User: The target is a bacterial DUF2442 domain-containing protein: MLTEGAVINVVGAEYLHNYMLKVSFSDGAARVIDFGAFLSKSFHPQIRRYLDKSKFITFSVENGDLVWGECDLCFPVADLYENNIC

The starting minibinder is: SKRRYFMNEEELERWAKWLRKNIINILEEADSESEEEVIAQLVDVVQMLFGRPAGLTREEIREIVREEVRKKLSPEEIAEAIVKRILEILQ

Predicted structure:
Amino acid sequence: MLTEGAVINVVGAEYLHNYMLKVSFSDGAARVIDFGAFLSKSFHPQIRRYLDKSKFITFSVENGDLVWGECDLCFPVADLYENNIC
Amino acid sequence: SKRRYFMNEEELERWAKWLRKNIINILEEADSESEEEVIAQLVDVVQMLFGRPAGLTREEIREIVREEVRKKLSPEEIAEAIVKRILEILQ
């Protein structure tokens, strides 16, 4: 449906530093997103594991989504686009 | 001006599958954890995957999760019930 909403996909992600990624979207936009607060506030060990930066940098873009592992950590594109993670 | 964003049918299917998988994993790993710890982990996952798009507060998510967990059904049945309720709220 093309009336009120648009389909936006993640097309790329670049690690910056700490828990910050520059996320690029299919409409040409990009956002710098800080995942640190989300990770540190979680009660779920499989989410908290990504406080280890060597694990954090293993993100990938799959089917238009930014994911870690088998969606151990993943976020709706709308939340990334609106920077509702920080 | 900014266009409204939503989850399309393919996205909803992927995210529902991911939510179901995460719920099952938490419930299957819960043998030594209290009900409260299990509920907190489930709330975190629901919030991560669907919280803001669904317009649910953390407490609303907790109530949905608690109700289904207390039915003492299989992990798969609990996961399906939670996913169904979340998708109904989205539309």
């Amino acid at each position: 449906m093309l009336t009120e909403g648009a389909v936006i996909n993640v097309v790329g992600a670049e690690y910056l530093h700490n828990y910050m990624l520059k996320v690029s979207f299919s409409d040409g936009a990009a956002r710098v997103i800080d995942f640190g607060a989300f990770l540190s506030k979680s009660f779920h060990p499989q989410i908290r594991r990504y406080l280890d930066k060597s694990k954090f940098i293993t993100f990938s873009v799959e089917n238009g989504d930014l994911v870690w592992g088998e969606c151990d950590l993943c976020f709706p594109v709308a939340d990334l686009y609106e920077n509702n993670i920080c | 001006s900014k266009r409204r964003y939503f989850m399309n049918e393919e996205e909803l299917e992927r995210w529902a599958k991911w939510l179901r998988k995460n719920i099952i994993n938490i419930l299957e790993e819960a043998d030594s954890e209290s009900e409260e710890e299990v509920i907190a982990q489930l709330v975190d996952v629901v919030q991560m995957l669907f919280g803001r798009p669904a317009g649910l507060t953390r407490e609303e998510i907790r109530e949905i999760v608690r109700e289904e967990v207390r039915k003492k059904l299989s992990p798969e049945e609990i996961a399906e019930a939670i996913v169904k309720r979340i998708l109904e709220i989205l539309q």

Model: All structures and binding effects here are inferred by computation, not observed.

User: Binder Leu49, in helix 2, grazes target Cys71, Cys74 and Pro76. Does Leu49Pro give the target a stronger partner?

Model: No, a weaker one is predicted, with no reliable binding pose. Proline lacks a backbone NH and probably disrupts the helix.

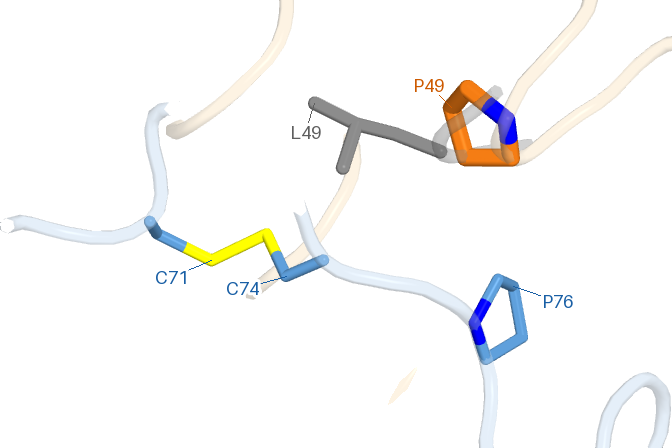
Leu49Pro, with the old side chain gray, the new one orange, and target Cys71, Cys74 and Pro76 blue. Throughout, dashed lines are the polar contacts of just the one model drawn; some don't hold up in repeat predictions, and the text doesn't count them.

User: Binder Arg14, in helix 1, forms a salt bridge with target Asp65. What does Arg14Phe do to the interaction?

Model: It greatly loosens the predicted interaction, leaving the binder's placement uncertain. The likely cause is that phenylalanine cannot pair with the acid.

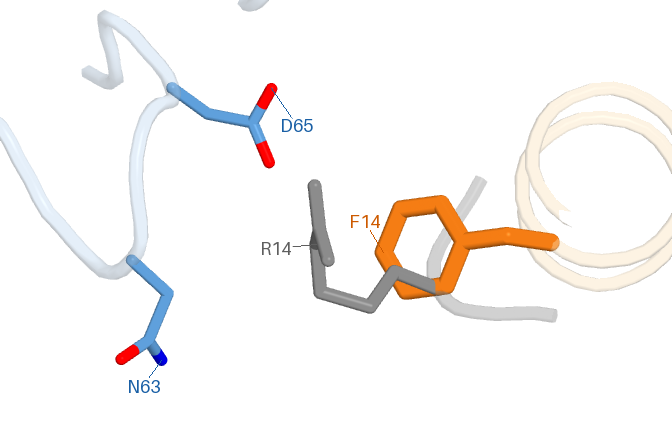
Arg14Phe beside target Asn63 and Asp65.

User: Binder loop residue Pro53 rests on target Pro76. Is Pro53Tyr a stronger binder, a weaker binder or no change?

Model: A stronger binder by prediction, so this candidate becomes the parent sequence. Tyr53 only brushes target Asp79. Binder Asn22 gains a hydrogen bond to target Gln46, while binder Asp44 stops packing against target Phe43. These contacts do not clearly explain the gain.

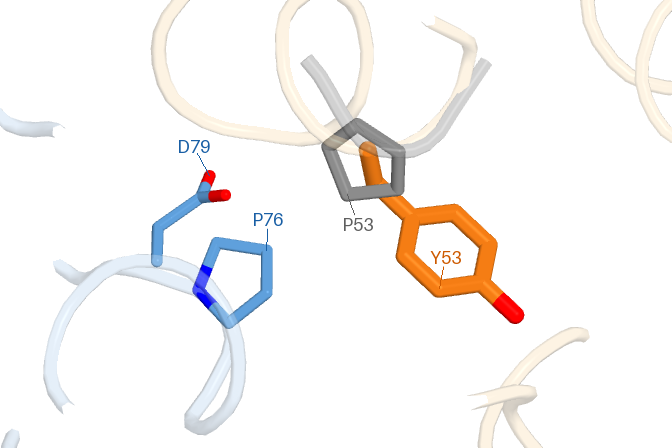
Pro53Tyr with target Pro76 and Asp79.

User: Binder Asp44, in helix 2, hydrogen-bonds to target Ser42 and the backbone of Phe43. Does Asp44Asn make a stronger partner than the parent sequence?

Model: No, a far weaker one is expected, and no dependable pose emerges. Asparagine is similar in size, so this target loop probably favors the charged carboxylate as a hydrogen-bond acceptor.

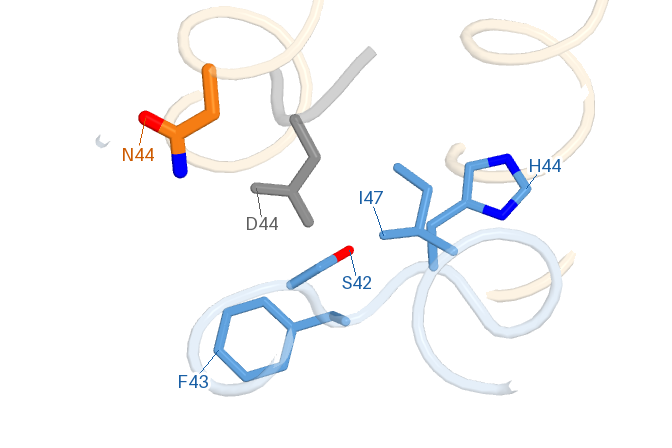
Asp44Asn with target Ser42, Phe43, His44 and Ile47.

User: Binder Trp15, in helix 1, lies against target Cys74, Phe75 and Pro76. How does Trp15Pro affect the interaction?

Model: It loosens the modelled interaction sharply. Pro15 makes no lasting contact, and the binder shifts, bringing its Arg52 and Tyr53 against target Asp79. Losing the broad ring and distorting the helix may both contribute.

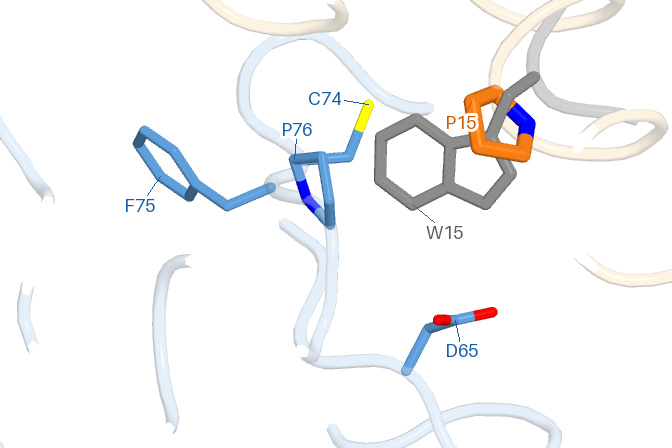
Trp15Pro with target Asp65, Cys74, Phe75 and Pro76.

User: Binder Glu9, in helix 1, has no consistent target contact. Is Glu9Lys stronger, weaker or unchanged?

Model: No change is predicted, so the parent sequence stays. Lysine also finds no partner, which probably explains why reversing the charge matters little.

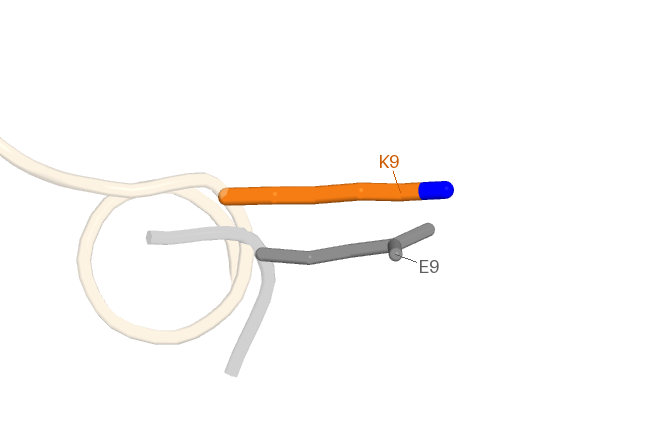
Glu9Lys, with no target residue near enough to draw.

User: In binder helix 1, Trp15 covers target Cys74, Phe75 and Pro76, and Asn22 hydrogen-bonds to target Gln46. Does Trp15Gln/Asn22Gln make a stronger partner?

Model: No, a much weaker one is computed, without a trustworthy pose. Losing tryptophan's packing is a plausible cause, consistent with Trp15Pro, but the two replacements cannot be separated.

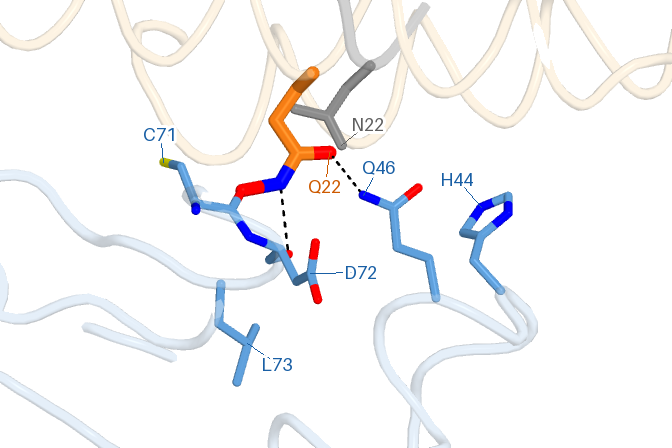
Asn22Gln with target His44, Gln46, Cys71, Asp72 and Leu73.

User: Binder Arg3, in the N-terminal loop, has no regular partner on the target. What does Arg3Asn do?

Model: Nothing notable; the predicted interaction holds, and the parent sequence stays. Asn3 skims target Glu82, binder Phe6 meets target Leu2, and binder Arg52 loses a hydrogen bond to target Cys86. Position 3 seems peripheral.

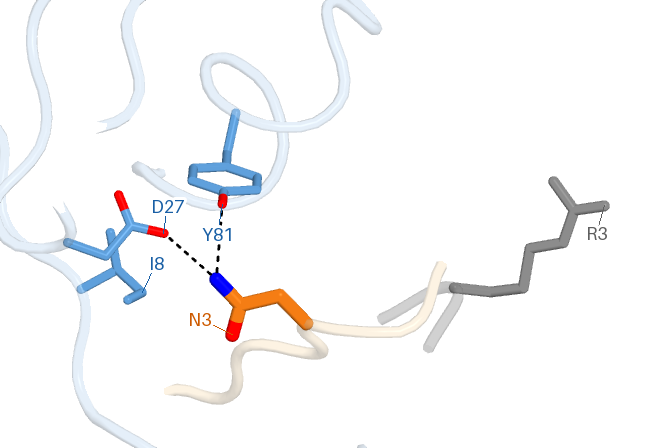
Arg3Asn near target Ile8, Asp27 and Tyr81, with the old binder laid onto the new pose.

User: Binder Gln41, in helix 2, sits against target His44 and Pro45. Is Gln41Ile stronger, weaker or unchanged?

Model: Unchanged in the predictions, so it is not kept. Isoleucine touches the same pair, suggesting that the amide is dispensable. Polar contacts elsewhere, including binder Asn22 with target Gln46, disappear without evident cost.

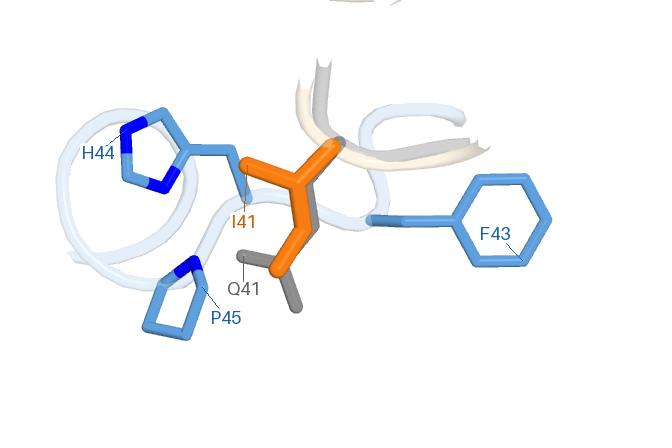
Gln41Ile with target Phe43, His44 and Pro45.

User: Binder loop residue Asn8 has no stable contact in the parent sequence. Does Asn8Lys give the target a stronger partner?

Model: No, a weaker one is predicted. Lys8 reaches target Val7, and binder Asp44 regains packing against target Phe43, so the contacts leave the decline unexplained.

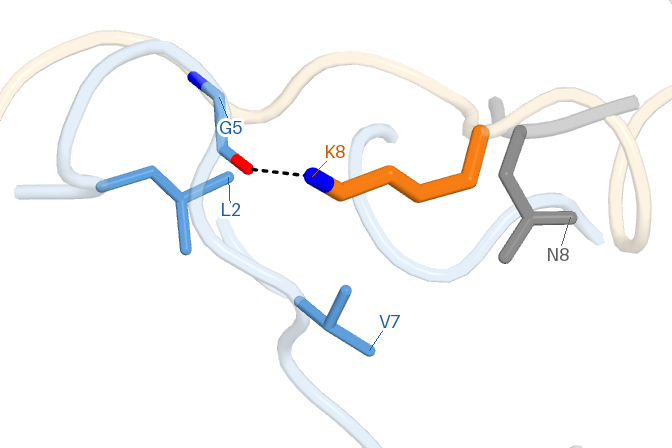
Asn8Lys with target Leu2, Gly5 and Val7.

User: Binder loop residue Tyr5 touches target Ala78, while binder Glu11, in helix 1, makes no persistent contact. What does Tyr5Phe/Glu11Gln do?

Model: It tightens the computed interaction, and this candidate becomes the parent sequence. Phe5 nestles against target Ile8, Ala78 and Tyr81, while Gln11 grazes target Val7 and Asn9. Dropping the hydroxyl may suit the largely nonpolar patch, though neither replacement can be credited alone.

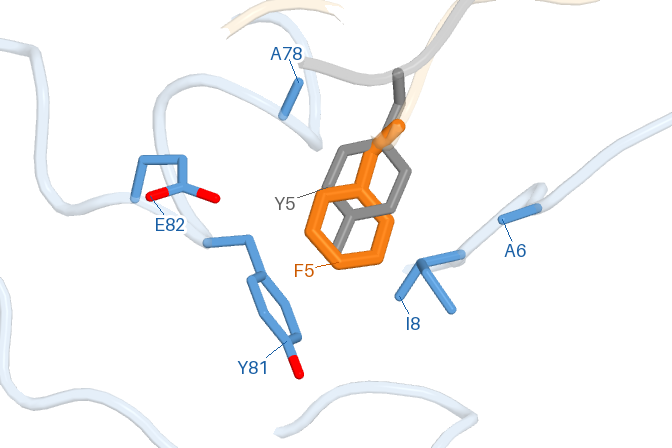
Tyr5Phe with target Ala6, Ile8, Ala78, Tyr81 and Glu82.

User: Binder Gln41 still contacts target His44 and Pro45. Is Gln41Tyr stronger, weaker or unchanged?

Model: A stronger binder is predicted, and the replacement is carried forward. Tyr41 keeps both contacts and adds target Phe43. Its ring probably covers aromatic surface that glutamine and isoleucine miss. Nearby, binder Asp44 gains packing against target His44 and loses its hydrogen bond to Ser42.

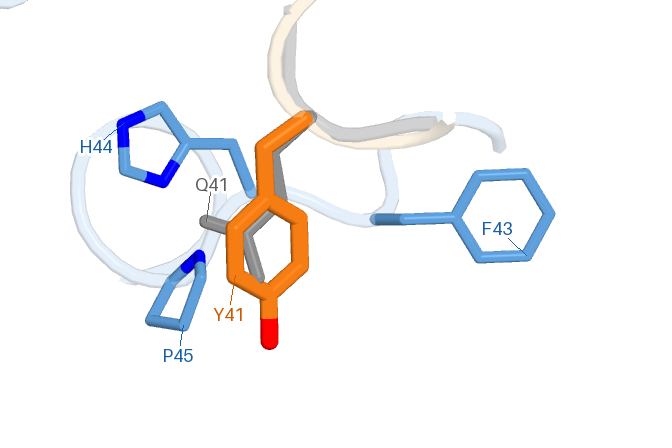
Gln41Tyr with target Phe43, His44 and Pro45.

User: Binder loop residue Arg4 lightly touches target Glu82. Does Arg4Glu make a stronger partner?

Model: No, an equivalent one is expected, so Arg4 stays. Glu4 makes no lasting contact, but binder Arg3 forms a salt bridge with target Glu82, possibly compensating.

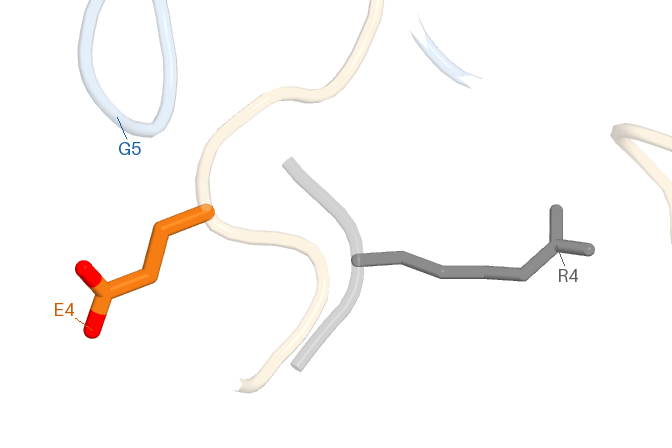
Arg4Glu near target Gly5, with the old binder laid onto the new pose.

User: Binder Phe5 now lies against target Ile8, Val77, Ala78 and Tyr81. What does Phe5Ile do?

Model: Nothing notable; the modelled interaction holds, and Phe5 stays. Isoleucine retains these contacts except Val77, suggesting that the patch accepts nonpolar bulk without needing a ring.

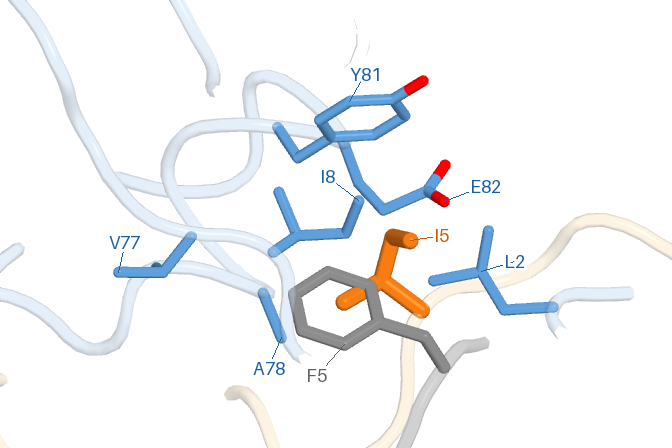
Phe5Ile with target Ile8, Val77, Ala78 and Tyr81.

User: Binder Asn8 now brushes target Val7, and binder Met48, in helix 2, sits among target Phe38, Ile47, Leu73 and Phe75. Is Asn8Tyr/Met48Gln stronger, weaker or unchanged?

Model: Far weaker by prediction, with no convincing pose. Burying a polar amide in that hydrophobic pocket is probably costly, although Asn8Tyr may contribute.

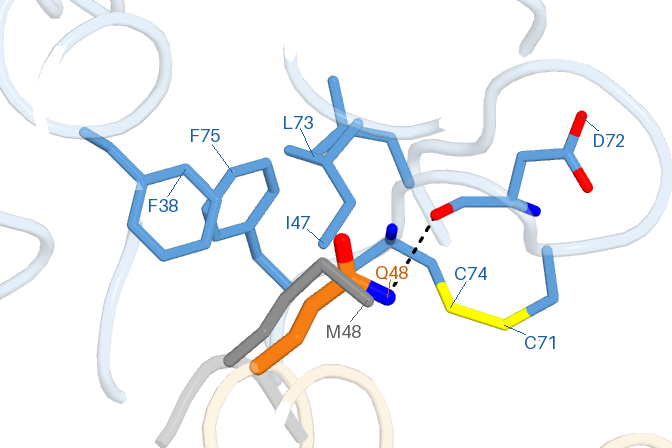
Met48Gln with target Phe38, Ile47, Leu73 and Phe75.

User: Binder loop residue Arg52 contacts target Phe38, Asn84 and Ile85, hydrogen-bonding to the Ile85 backbone. Does Arg52Pro make a stronger partner?

Model: Yes, a stronger partner is predicted, and it becomes the parent sequence. Pro52 rests against target Asp79 and Asn84. Binder Gln47 gains contact with target Phe38 and a hydrogen bond to the backbone of target Cys86, while the binder's Tyr53 backbone hydrogen-bonds to Asp79. Proline may hold the loop in a shape that positions its neighbors well.

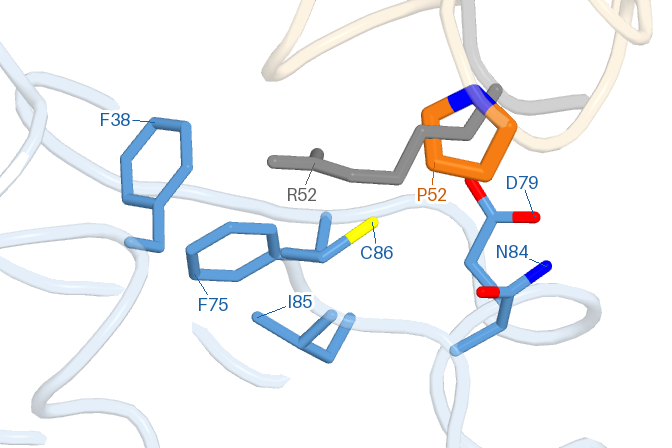
Arg52Pro with target Phe38, Asp79, Asn84, Ile85 and Cys86.

User: Binder Met48 remains among target Phe38, Ile47, Leu73 and Phe75. What does Met48His do?

Model: It loosens the predicted interaction severely, and no reliable pose remains. A rigid, polar ring probably suits this pocket poorly compared with flexible, nonpolar methionine, consistent with the candidate containing Met48Gln.

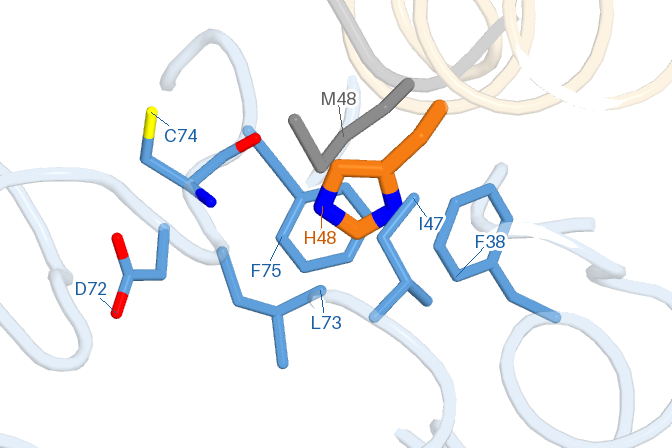
Met48His laid onto the earlier design's pose, with target Phe38, Ile47, Leu73 and Phe75.

User: Which candidate is best overall?

Model: The one carrying Tyr5Phe/Glu11Gln/Gln41Tyr/Arg52Pro/Pro53Tyr, which has a confidently modelled interface and is predicted to bind far better than the start.

Its sequence is: SKRRFFMNEEQLERWAKWLRKNIINILEEADSESEEEVIAYLVDVVQMLFGPYAGLTREEIREIVREEVRKKLSPEEIAEAIVKRILEILQ

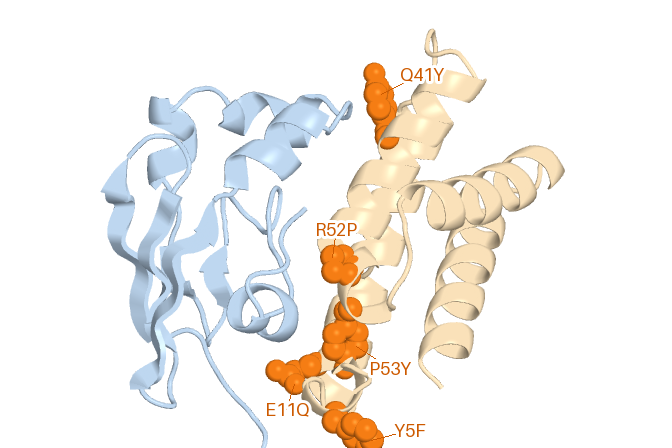
The final complex, with the target pale blue, the binder pale orange and side chains that differ from the start as orange spheres.

User: What does this target want from a binder?

Model: The predictions favor hydrophobic packing flanked by specific polar contacts. In binder helix 1, that means a positive Arg14 opposite target Asp65 and a broad Trp15 over target Phe75 and Pro76. Binder Trp18 also contacts target Cys71 and Cys74, but is untested. In helix 2, they favor an aromatic Tyr41 across target Phe43, His44 and Pro45, an Asp44 carboxylate against that stretch's backbone, and a nonpolar Met48 in the pocket of target Phe38, Ile47, Leu73 and Phe75.

In the binder's loops, they favor Pro52 and Tyr53 near target Asp79, and accept phenylalanine or isoleucine at position 5. Binder positions 3, 4 and 9 tolerate the charge changes tried. The predictions argue against proline at helical positions 15 and 49, polar side chains at 48, lysine at 8, and removing the charge at 14 or 44.